# Fitting an antibody to the loops of a Cas4 exonuclease

How does an antibody hold a surface that mixes greasy side chains, charges and bare backbone? That is the problem posed by this site on the CRISPR-associated exonuclease Cas4 from Chloroflexota. Two loops, a helix end and nearby strands offer all three. Nonpolar surfaces favor a close fit, while polar groups need partners to repay the water they lose on burial.

All structures and binding outcomes here come from computation, not experiment.

Target sequence: MTNWLVEVTDLKQYTCCPRIVFYRYCLPTIRPLTFLMEEGIRRHEEEEDREERRSLRHYQLEEGERYFHVALQSERLGLTARIDLAIVTPSRTALGAEAIVVEYKDSEQKAGAHFKLQLAAYALLLEEAWNIPVKRGFIYSIPQRRAEAVVITPLLRKKVVQTVSHIRHLVQRQEMPDPTSAQGRCATCEFRRFCNDVV

Starting antibody Fv: VH: EVKLVESGGGLVKPGGSLKLSCAASGFTISRYPMSWVRQTADKRLEWVASILNFGFKYYSGSVKGRFTISRDIARNILYLQMSSLRSEDTAMYYCARYDVLRLRSEHWGQGTLVTVSS VL: DVVVTQTPLSLPVSLGDQASISCRSSEVIPEDDGDYDLEWYLQKPGQSPKLLIYKASDRRPGVPDRFSGSGSGTDFTLKISRVEAEDLGVYYCFDYSNRDAKFGGGTKLEIK

Predicted complex (target, then binder):
């Protein structure tokens, strides 16, 4: 069986605008600039060096073990991802541990729904692979040097599963979806010129 | 099928040492919290030690400093190294697995008897 | 040190009776999203203990609904609505809400 896996970054992009995912999979000749991707990767590597020295209290933890670049995939979830940072911490009990997931960002703005969905997808993957509960995650703003806590709620978990299904349906049908209702996002969208029906 | 088989029990004099083993099959021991629990002749149960998914270790106050929990992940074996044994350590020793995410099953072995006597 | 006290130590019953077993911890067992780190086990002669109830109130799959767990704070209860012969044995509560995990002393459920 040759099932492809949805990349978790596509869940984030789908939440921003479903057409971004459509262009990625259905019109593959349209591609973002590789230089911008390489620059983001380099900044994350530099931030990881700083992370090794960072207090765990940024993540509301007193102790824990850091794991960088956690590559996971799941046939059951239909997802694949590379998690920037996972931290394993002992729980309050003799029988349990907890993990948190961390995503770095280069923005000073508060994390939107798309980042929260991304963290929830990471949580589902990590729970399956490591058999450890993941109840929360953090979006770490590199410029602000500050982490924003995100609770991984049952609703977010359900939305991950639903969004994977929507993306797979979109790709299977090869039909251009309606654009995002948040059309302010279109001003900075790399695909704007291919969307003849947005204002 | 999950299976846990303890071994290494026996008769030992006070102050002696003994190493218990728990062979696990049907799952990977590094994915679950693993514990040792003992039962004395009066049927009281006592949690002894735990080793968690990522190697964090905890001990009951009665054995801390004398017992060491460990595991061999490659061989899928849990260990309990017992030192400075006392007569009150006489018990049937069980290993047990706790399934944190499923919350609907746990598994115990059949036990191995440790007798500490002069 | 956490102390977990079970009462009664022996509970003689007739088949079909209701049975009630009490478990008290010397420290408050905190609630985590409606869940408690408190379990109930049954040990039959010649067997290892087997889990009946987890999270103080949730039955393990396959456990009959005549078993129910309840409680909060320091006081927890296991009830059996109609005792059957297969229910006989020794019951233990297990408080693992902190890193000093403790079993209760046990309650022997036996025929009068």
């Amino acid at each position: 069986m040759t099932n492809w896996l949805v990349e978790v970054t596509d869940l984030k992009q789908y939440t921003c605008c479903p057409r971004i995912v459509f262009y990625r999979y259905c019109l593959p000749t349209i591609r973002p600039l590789t230089f911008l991707m390489e620059e983001g990767i380099r900044r994350h590597e530099e931030e990881e060096d700083r992370e090794e020295r960072r207090s765990l209290r940024h993540y509301q933890l007193e102790e824990g073990e850091r794991y960088f670049h956690v590559a996971l995939q799941s046939e059951r979830l239909g997802l694949t991802a590379r998690i920037d940072l996972a931290i394993v911490t002992p729980s309050r009990t003799a029988l349990g541990a907890e993990a948190i997931v961390v995503e770095y960002k280069d923005s000073e703005q508060k994390a939107g729904a798309h980042f929260k969905l991304q963290l929830a997808a990471y949580a589902l993957l990590l729970e399956e692979a490591w058999n450890i509960p993941v109840k929360r995650g953090f979006i770490y703003s590199i410029p602000q040097r500050r982490a924003e806590a995100v609770v991984i709620t049952p609703l977010l978990r359900k939305k991950v599963v639903q969004t994977v299904s929507h993306i797979r349906h979109l790709v299977q049908r090869q039909e251009m979806p309606d654009p995002t209702s948040a059309q302010g996002r279109c001003a900075t969208c790399e695909f704007r010129r291919f969307c003849n029906d947005v204002v | 099928e999950v299976k846990l088989v303890e071994s290494g029990g026996g008769l030992v004099k006070p102050g002696g040492s003994l190493k218990l083993s728990c062979a696990a099959s049907g799952f990977t021991i590094s994915r679950y919290p693993m514990s040792w629990v003992r039962q004395t002749a009066d049927k009281r149960l006592e949690w002894v030690a735990s080793i968690l998914n990522f190697g964090f270790k905890y001990y009951s106050g009665s054995v801390k400093g004398r017992f060491t929990i460990s595991r061999d992940i490659a061989r899928n074996i849990l260990y309990l190294q017992m030192s400075s044994l006392r007569s009150e350590d006489t018990a049937m020793y069980y290993c047990a697995r706790y399934d944190v995410l499923r919350l609907r099953s746990e598994h115990w072995g059949q036990g191995t008897l440790v007798t500490v006597s002069s | 040190d956490v102390v977990v006290t079970q009462t009664p130590l022996s509970l003689p019953v007739s088949l079909g009776d209701q049975a009630s077993i009490s478990c008290r911890s010397s420290e408050v067992i905190p609630e985590d999203d409606g869940d408690y780190d408190l379990e109930w086990y049954l040990q039959k002669p010649g067997q290892s203990p087997k889990l009946l109830i987890y999270k103080a109130s949730d039955r393990r799959p396959g456990v009959p609904d005549r078993f129910s767990g309840s409680g909060s704070g320091t006081d927890f209860t296991l009830k059996i609505s109609r005792v059957e012969a297969e229910d006989l044995g020794v019951y233990y509560c297990f408080d693992y809400s902190n890193r000093d995990a403790k079993f209760g002393g046990g309650t022997k459920l036996e025929i009068k």

Numbering is sequential along each chain and follows no antibody scheme. Antibody residues are marked heavy or light, and each mutant is built on and compared with the current lead.

At the start, heavy CDR-H2 lies against target Y67, V88–P90, W130 and I132, and CDR-H3 meets target L95, N131 and P133. The light chain contacts the target's S91–L95 stretch and pairs charges with target E63, R92 and K135.

## Light D37→P

Light D37, in CDR-L1, forms a salt bridge with target R92.

Light D37→P on the target: a probable improvement, and the mutant becomes the current lead. Proline gives up the bridge and rests against target T93, while light Y96 gains a backbone-to-backbone hydrogen bond with target A94. Proline restricts backbone motion, so it may settle the CDR in a shape worth more than the charge pair.

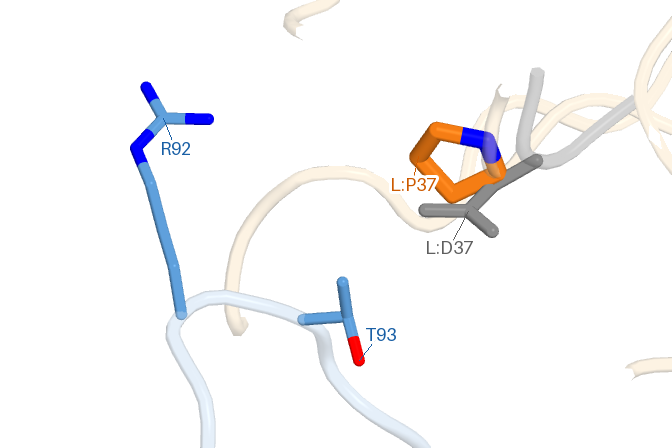
Light D37→P beside target R92 and T93, with the old side chain in gray, the new one in orange and target residues in blue. These views use one predicted model apiece and draw its polar contacts as dashes; the discussion ignores those that don't recur across predictions.

## Light P30→D

Light P30, also in CDR-L1, only grazes target R92.

I'd call light P30→D neutral for predicted binding, so the lead stands. Aspartate forms a salt bridge with target R92, but heavy W47 loses contact with target A94. A bridge to this arginine seems to add little, perhaps because water already satisfies both charges.

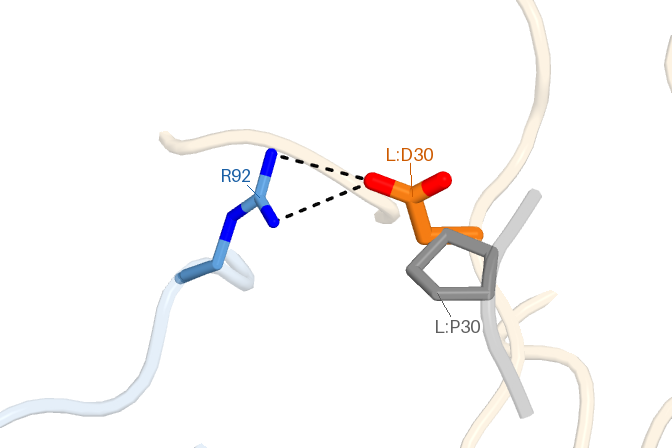
Light P30→D with target R92.

## Heavy F54→W

Heavy F54, in CDR-H2, nestles among target Y67, V88, W130 and I132.

Variant heavy F54→W, modelled against the target: a large loss in affinity. No reliable binding arrangement emerges, so there are no new contacts to interpret. Tryptophan is still aromatic, but its larger ring may not fit this hydrophobic patch.

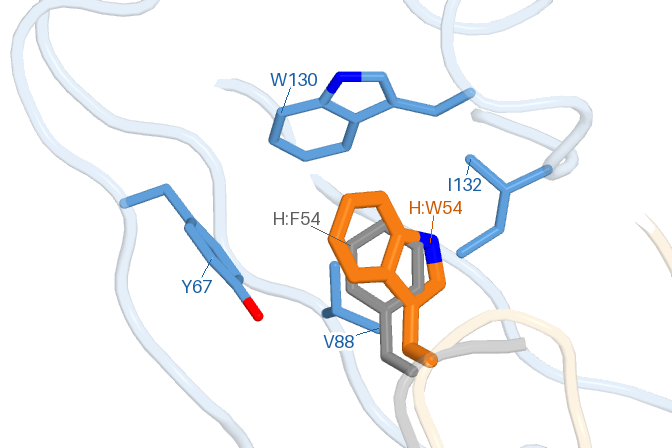
Heavy F54→W with target Y67, V88, W130 and I132.

## Heavy Y32→L + heavy Y58→V

Heavy Y32, in CDR-H1, brushes target N131. Heavy Y58, in CDR-H2, lightly touches target P90 and A94.

This pair on the target: a probable severe impairment, with no dependable model of the complex. Such faint contacts do not explain the drop. Either ring might support its own loop, but the two mutations cannot be judged separately.

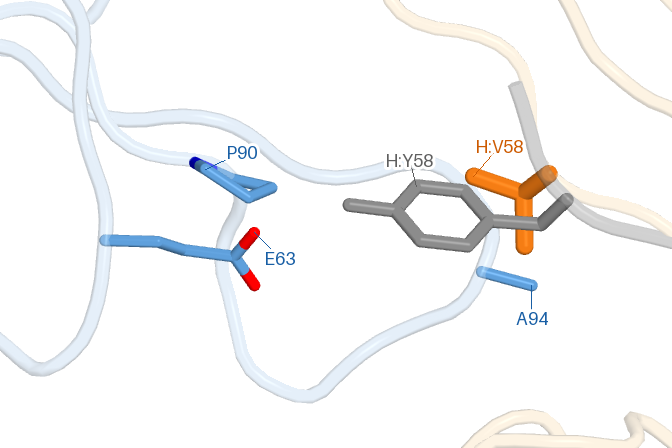
Heavy Y58→V, with the mutant laid onto the earlier design's pose, near target E63, P90 and A94.

## Heavy L101→R + light R99→D

Heavy L101, in CDR-H3, lies against target N131, I132 and P133. Light R99, in CDR-L3, forms a salt bridge with target E63, touches P90 and hydrogen-bonds to the backbone of S91 and R92.

I'd call this pair a heavy loser for predicted binding. Its placement on the target is uncertain. One mutation puts a charge at a largely nonpolar contact, and the other sets an acid where target E63 could repel it. Either could be responsible.

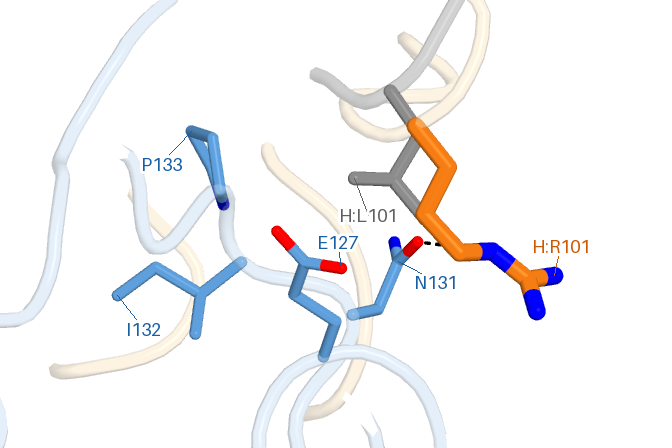
Heavy L101→R with target E127, N131, I132 and P133.

## Heavy K57→T + heavy V100→Q

Heavy K57, in CDR-H2, has no lasting contact with the target. Heavy V100, in CDR-H3, touches target P133.

The variant, modelled against the target: a gain in affinity, and both mutations enter the lead. Glutamine reaches across target G96, A97, I132 and P133 and hydrogen-bonds to the backbone of A97 and N131. Heavy T57 stays out of contact, and the light chain's newly gained contacts with target T93 and A94 fade. Glutamine's long, amide-tipped side chain is the likelier source of the gain, though it is not tested alone.

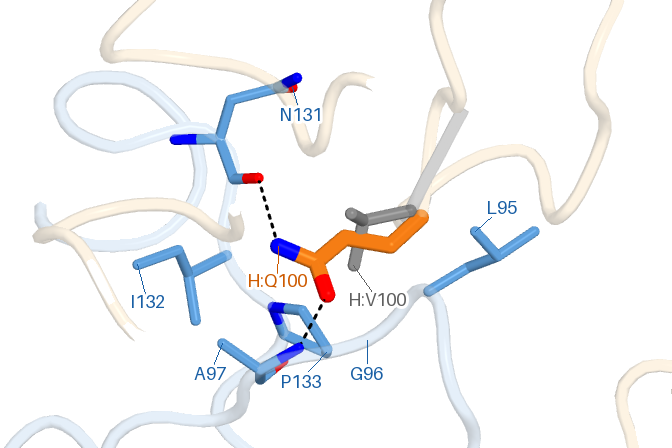
Heavy V100→Q with target L95, G96, A97, N131, I132 and P133.

## Heavy L52→A + heavy E106→V

Heavy L52, in CDR-H2, contacts target P90, L95, G96 and A97. Heavy E106, in CDR-H3, has no steady target partner.

This pair on the target: a probable improvement, and both are carried forward. Alanine touches only target G96, and heavy V106 makes no lasting contact. However, heavy P33 now reaches target G96, heavy F56 reaches A97, and heavy Y58 hydrogen-bonds to the S91 backbone, while some contact with N131 and I132 is lost. Removing bulk may let the neighbors settle closer, although the pairing leaves the credit uncertain.

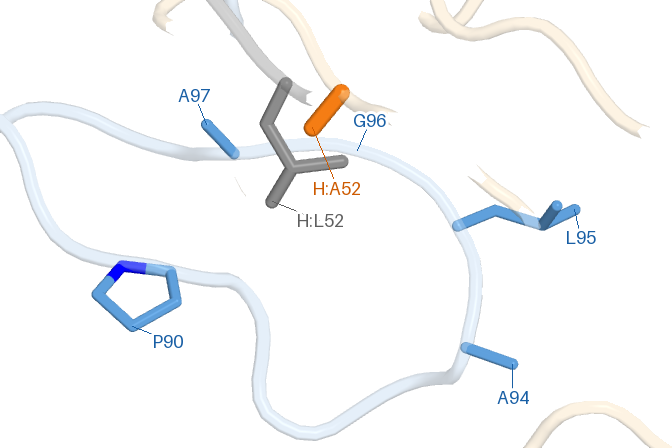
Heavy L52→A with target P90, A94, L95, G96 and A97.

## Heavy Y98→F + heavy V106→E

Heavy Y98, in CDR-H3, leans on target L95. Heavy V106 has no steady contact, and its mutation restores the starting residue.

I'd call this pair neutral for predicted binding, and neither is kept. Phenylalanine preserves the contact with target L95, and heavy E106 again finds no partner. Unless the effects cancel, both the tyrosine hydroxyl and the choice at heavy 106 matter little.

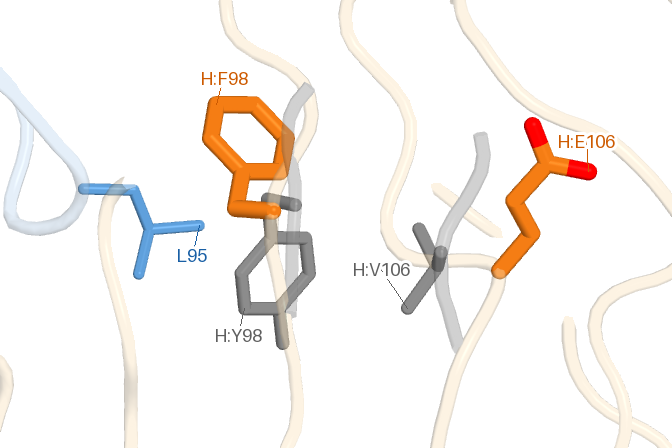
Heavy Y98→F + heavy V106→E with target L95.

## Heavy Q100→S + light F94→P

Heavy Q100 touches target G96 and P133 and hydrogen-bonds to the A97 backbone. Light F94, in CDR-L3, just skims target L95.

The variant, modelled against the target: a large loss in affinity. Serine bonds to the target L95 backbone instead and loses glutamine's contacts. Light P94 has no steady contact, and heavy S50 loses its hydrogen bond to target A94. Serine may be too short to span the two target loops, but proline could also distort CDR-L3.

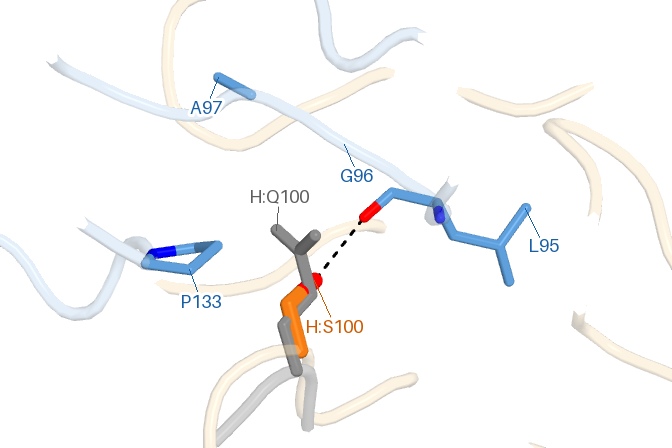
Heavy Q100→S with target L95, G96, A97 and P133.

## Light Y96→N

Light Y96, in CDR-L3, rests against target T93 and L95.

Light Y96→N on the target: a probable wash, leaving the lead unchanged. Asparagine keeps those contacts and adds target A94, including a hydrogen bond to its backbone. The aromatic ring appears dispensable, and the added bond brings no net benefit.

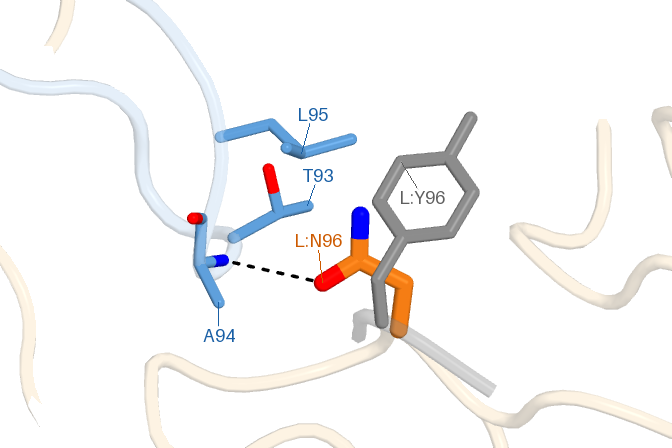
Light Y96→N with target T93, A94 and L95.

## Heavy R104→E + light Y96→E

Heavy R104, in CDR-H3, makes glancing contact with target L95. Light Y96 still lies against target T93 and L95.

I'd call this pair a winner for predicted binding, and both join the lead. Heavy E104 has no steady contact, and light E96 only brushes target T93, A94 and L95. Around them, heavy W47 and Y58 gain contact with target L95, and light D32 hydrogen-bonds to T93. Heavy W47 and S50 lose their links to target A94, and heavy P33 leaves G96. The target loop may be seated better, but neither glutamate's direct contacts explain the gain.

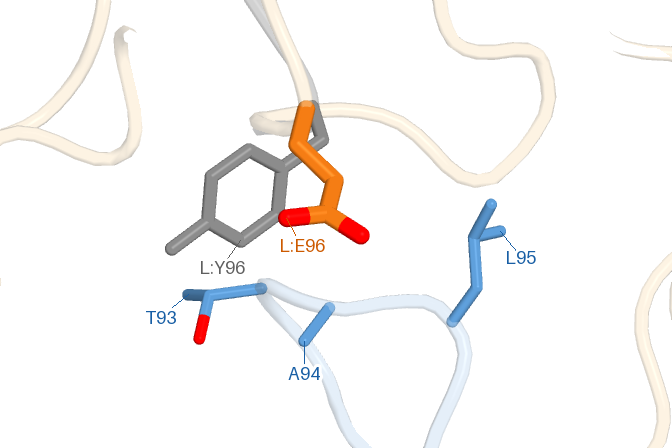
Light Y96→E with target T93, A94 and L95.

## Heavy S50→L

Heavy S50, in CDR-H2, now touches target L95.

Variant heavy S50→L, modelled against the target: no real change in affinity, so serine stays. Leucine also meets target L95, while light D32 loses its bond to T93. Extra hydrophobic bulk may offer little because other residues already surround L95.

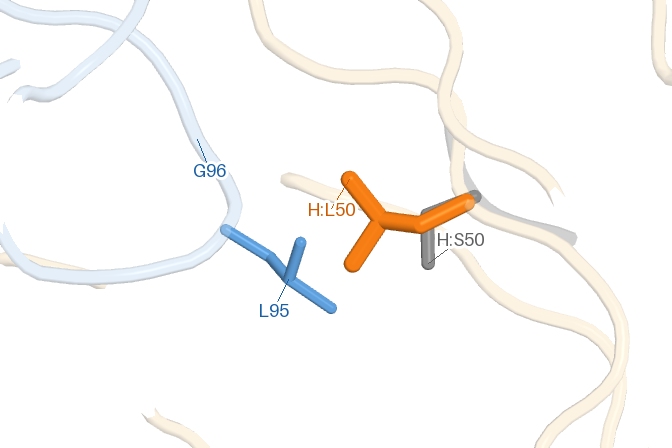
Heavy S50→L with target L95 and G96.

## Heavy R31→L + light D32→Y

Heavy R31, in CDR-H1, hydrogen-bonds to the backbone of target E128 and A129, and its own backbone bonds to N131. Light D32, in CDR-L1, bonds to target T93 and forms a salt bridge with K135.

This pair on the target: a probable wash, and it is not kept. Leucine retains the bond to target N131 and touches W130, while tyrosine lies against T93. Light D33 takes over the bridge to target K135, and heavy D99 bonds to N131. These substitute contacts may offset the losses.

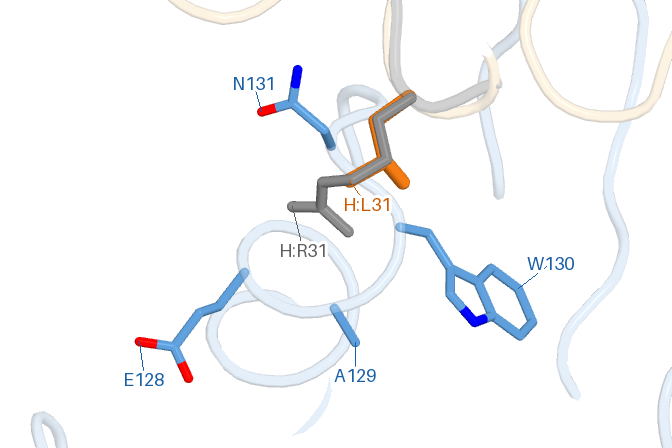
Heavy R31→L with target E128, A129, W130 and N131.

## Heavy Q100→F

Heavy Q100 spans target G96 and P133, with its hydrogen bond to the A97 backbone.

I'd call heavy Q100→F a loser for predicted binding, by a wide margin. Phenylalanine still touches target G96 and P133 but cannot make that bond. Heavy N53 also loses contact with target I132, and light D32 loses its bond to T93. Since the smaller, nonpolar valine served in earlier leads, ring bulk probably adds to the cost of the missing amide.

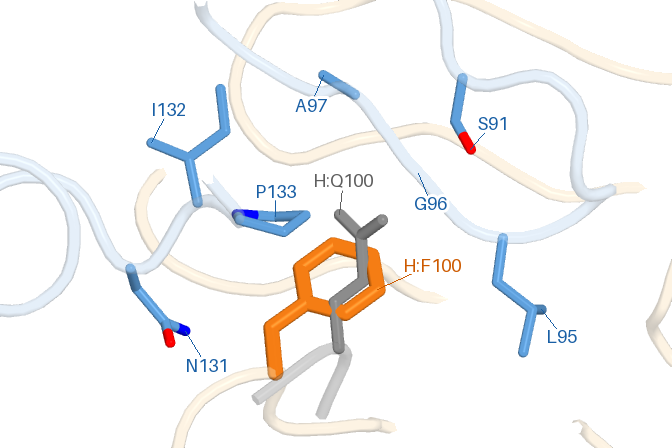
Heavy Q100→F with target S91, L95, G96, A97, N131, I132 and P133.

## Heavy F54→E + heavy D99→L

Heavy F54 occupies the patch formed by target Y67, V88, W130 and I132. Heavy D99, in CDR-H3, grazes target N131.

The variant, modelled against the target: a large loss in affinity. Glutamate hydrogen-bonds to target Y67 and touches V88, but leaves W130 and I132. Heavy L99 has no lasting contact. A charge is probably a poor substitute for the ring in this greasy patch, though heavy D99→L may contribute.

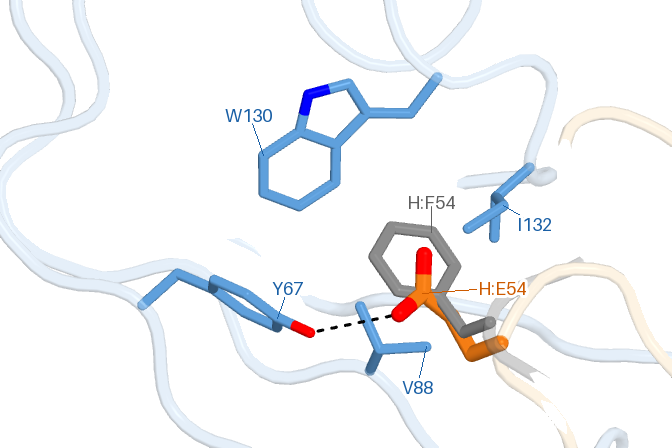
Heavy F54→E with target Y67, V88, W130 and I132.

## Heavy N53→Y + heavy F56→W

Both positions are in CDR-H2. Heavy N53 hydrogen-bonds to the target W130 backbone and touches I132. Heavy F56 covers target V88, T89, P90 and A97.

This pair on the target: a probable severe impairment. Both new rings keep the old contacts, and tyrosine adds contact with target W130. Yet heavy Y58 loses its packing against target L95 and G96, and heavy L101 loses I132. One or both larger side chains may be propping the interface open.

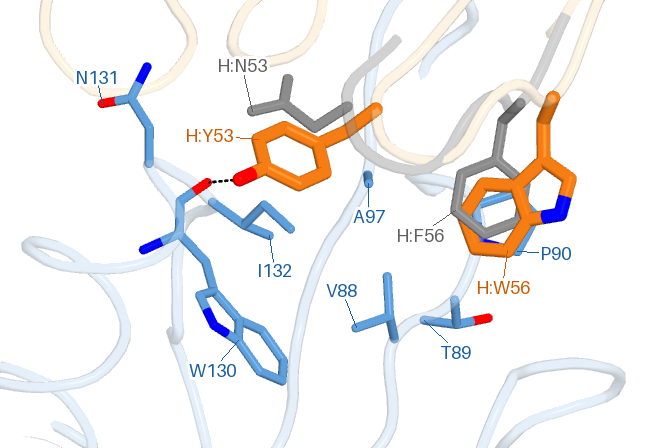
Heavy N53→Y + heavy F56→W with target V88, T89, P90, A97, W130, N131 and I132.

## The resulting design

The best design overall is the lead formed by heavy R104→E + light Y96→E. It also carries light D37→P and heavy L52→A + K57→T + V100→Q + E106→V. It is predicted to bind far better than the start, with a confidently modelled interface.

Final sequence: VH: EVKLVESGGGLVKPGGSLKLSCAASGFTISRYPMSWVRQTADKRLEWVASIANFGFTYYSGSVKGRFTISRDIARNILYLQMSSLRSEDTAMYYCARYDQLRLESVHWGQGTLVTVSS VL: DVVVTQTPLSLPVSLGDQASISCRSSEVIPEDDGDYPLEWYLQKPGQSPKLLIYKASDRRPGVPDRFSGSGSGTDFTLKISRVEAEDLGVYYCFDESNRDAKFGGGTKLEIK

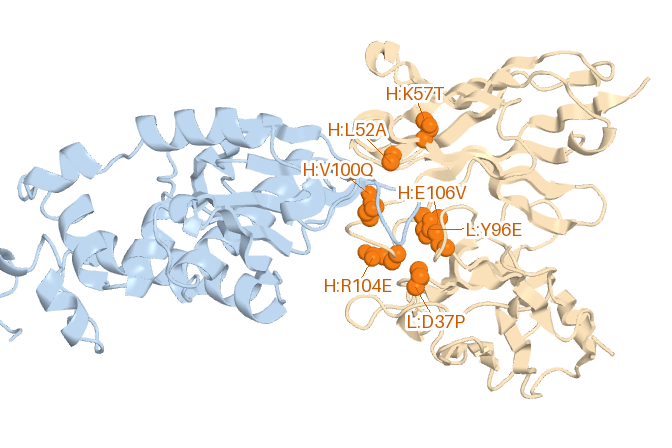
The whole final complex, with the target in pale blue, the antibody in pale orange and side chains that differ from the start as orange spheres.

## What this target wants

The predictions favor an interface carried mainly by heavy CDR-H2 and CDR-H3. They favor phenylalanine at heavy 54, against target Y67, V88, W130 and I132, and at heavy 56, along target V88–P90. At heavy 100 they favor glutamine, which spans target G96 and P133 and bonds to the A97 backbone. Leucine at heavy 101 covers target I132 and P133.

Around this core, the favored design has a small alanine at heavy 52, asparagine at heavy 53 bonding to the target W130 backbone, and aromatic heavy W47 and Y58 against target L95. Proline is favored over aspartate at light 37. Heavy 31 and 50 and light 32 and 96 appear more tolerant, and a salt bridge to target R92 brings no evident advantage.

The clearest things to avoid are tryptophan at heavy 54 and phenylalanine at heavy 100. Paired mutations also argue, less directly, against charges at heavy 54 or 101, an acid at light 99, serine at heavy 100, larger side chains at heavy 53 and 56, and removing the rings at heavy 32 and 58. Overall, the predictions favor side chains sized to their space, with polar groups placed to meet the target's backbone.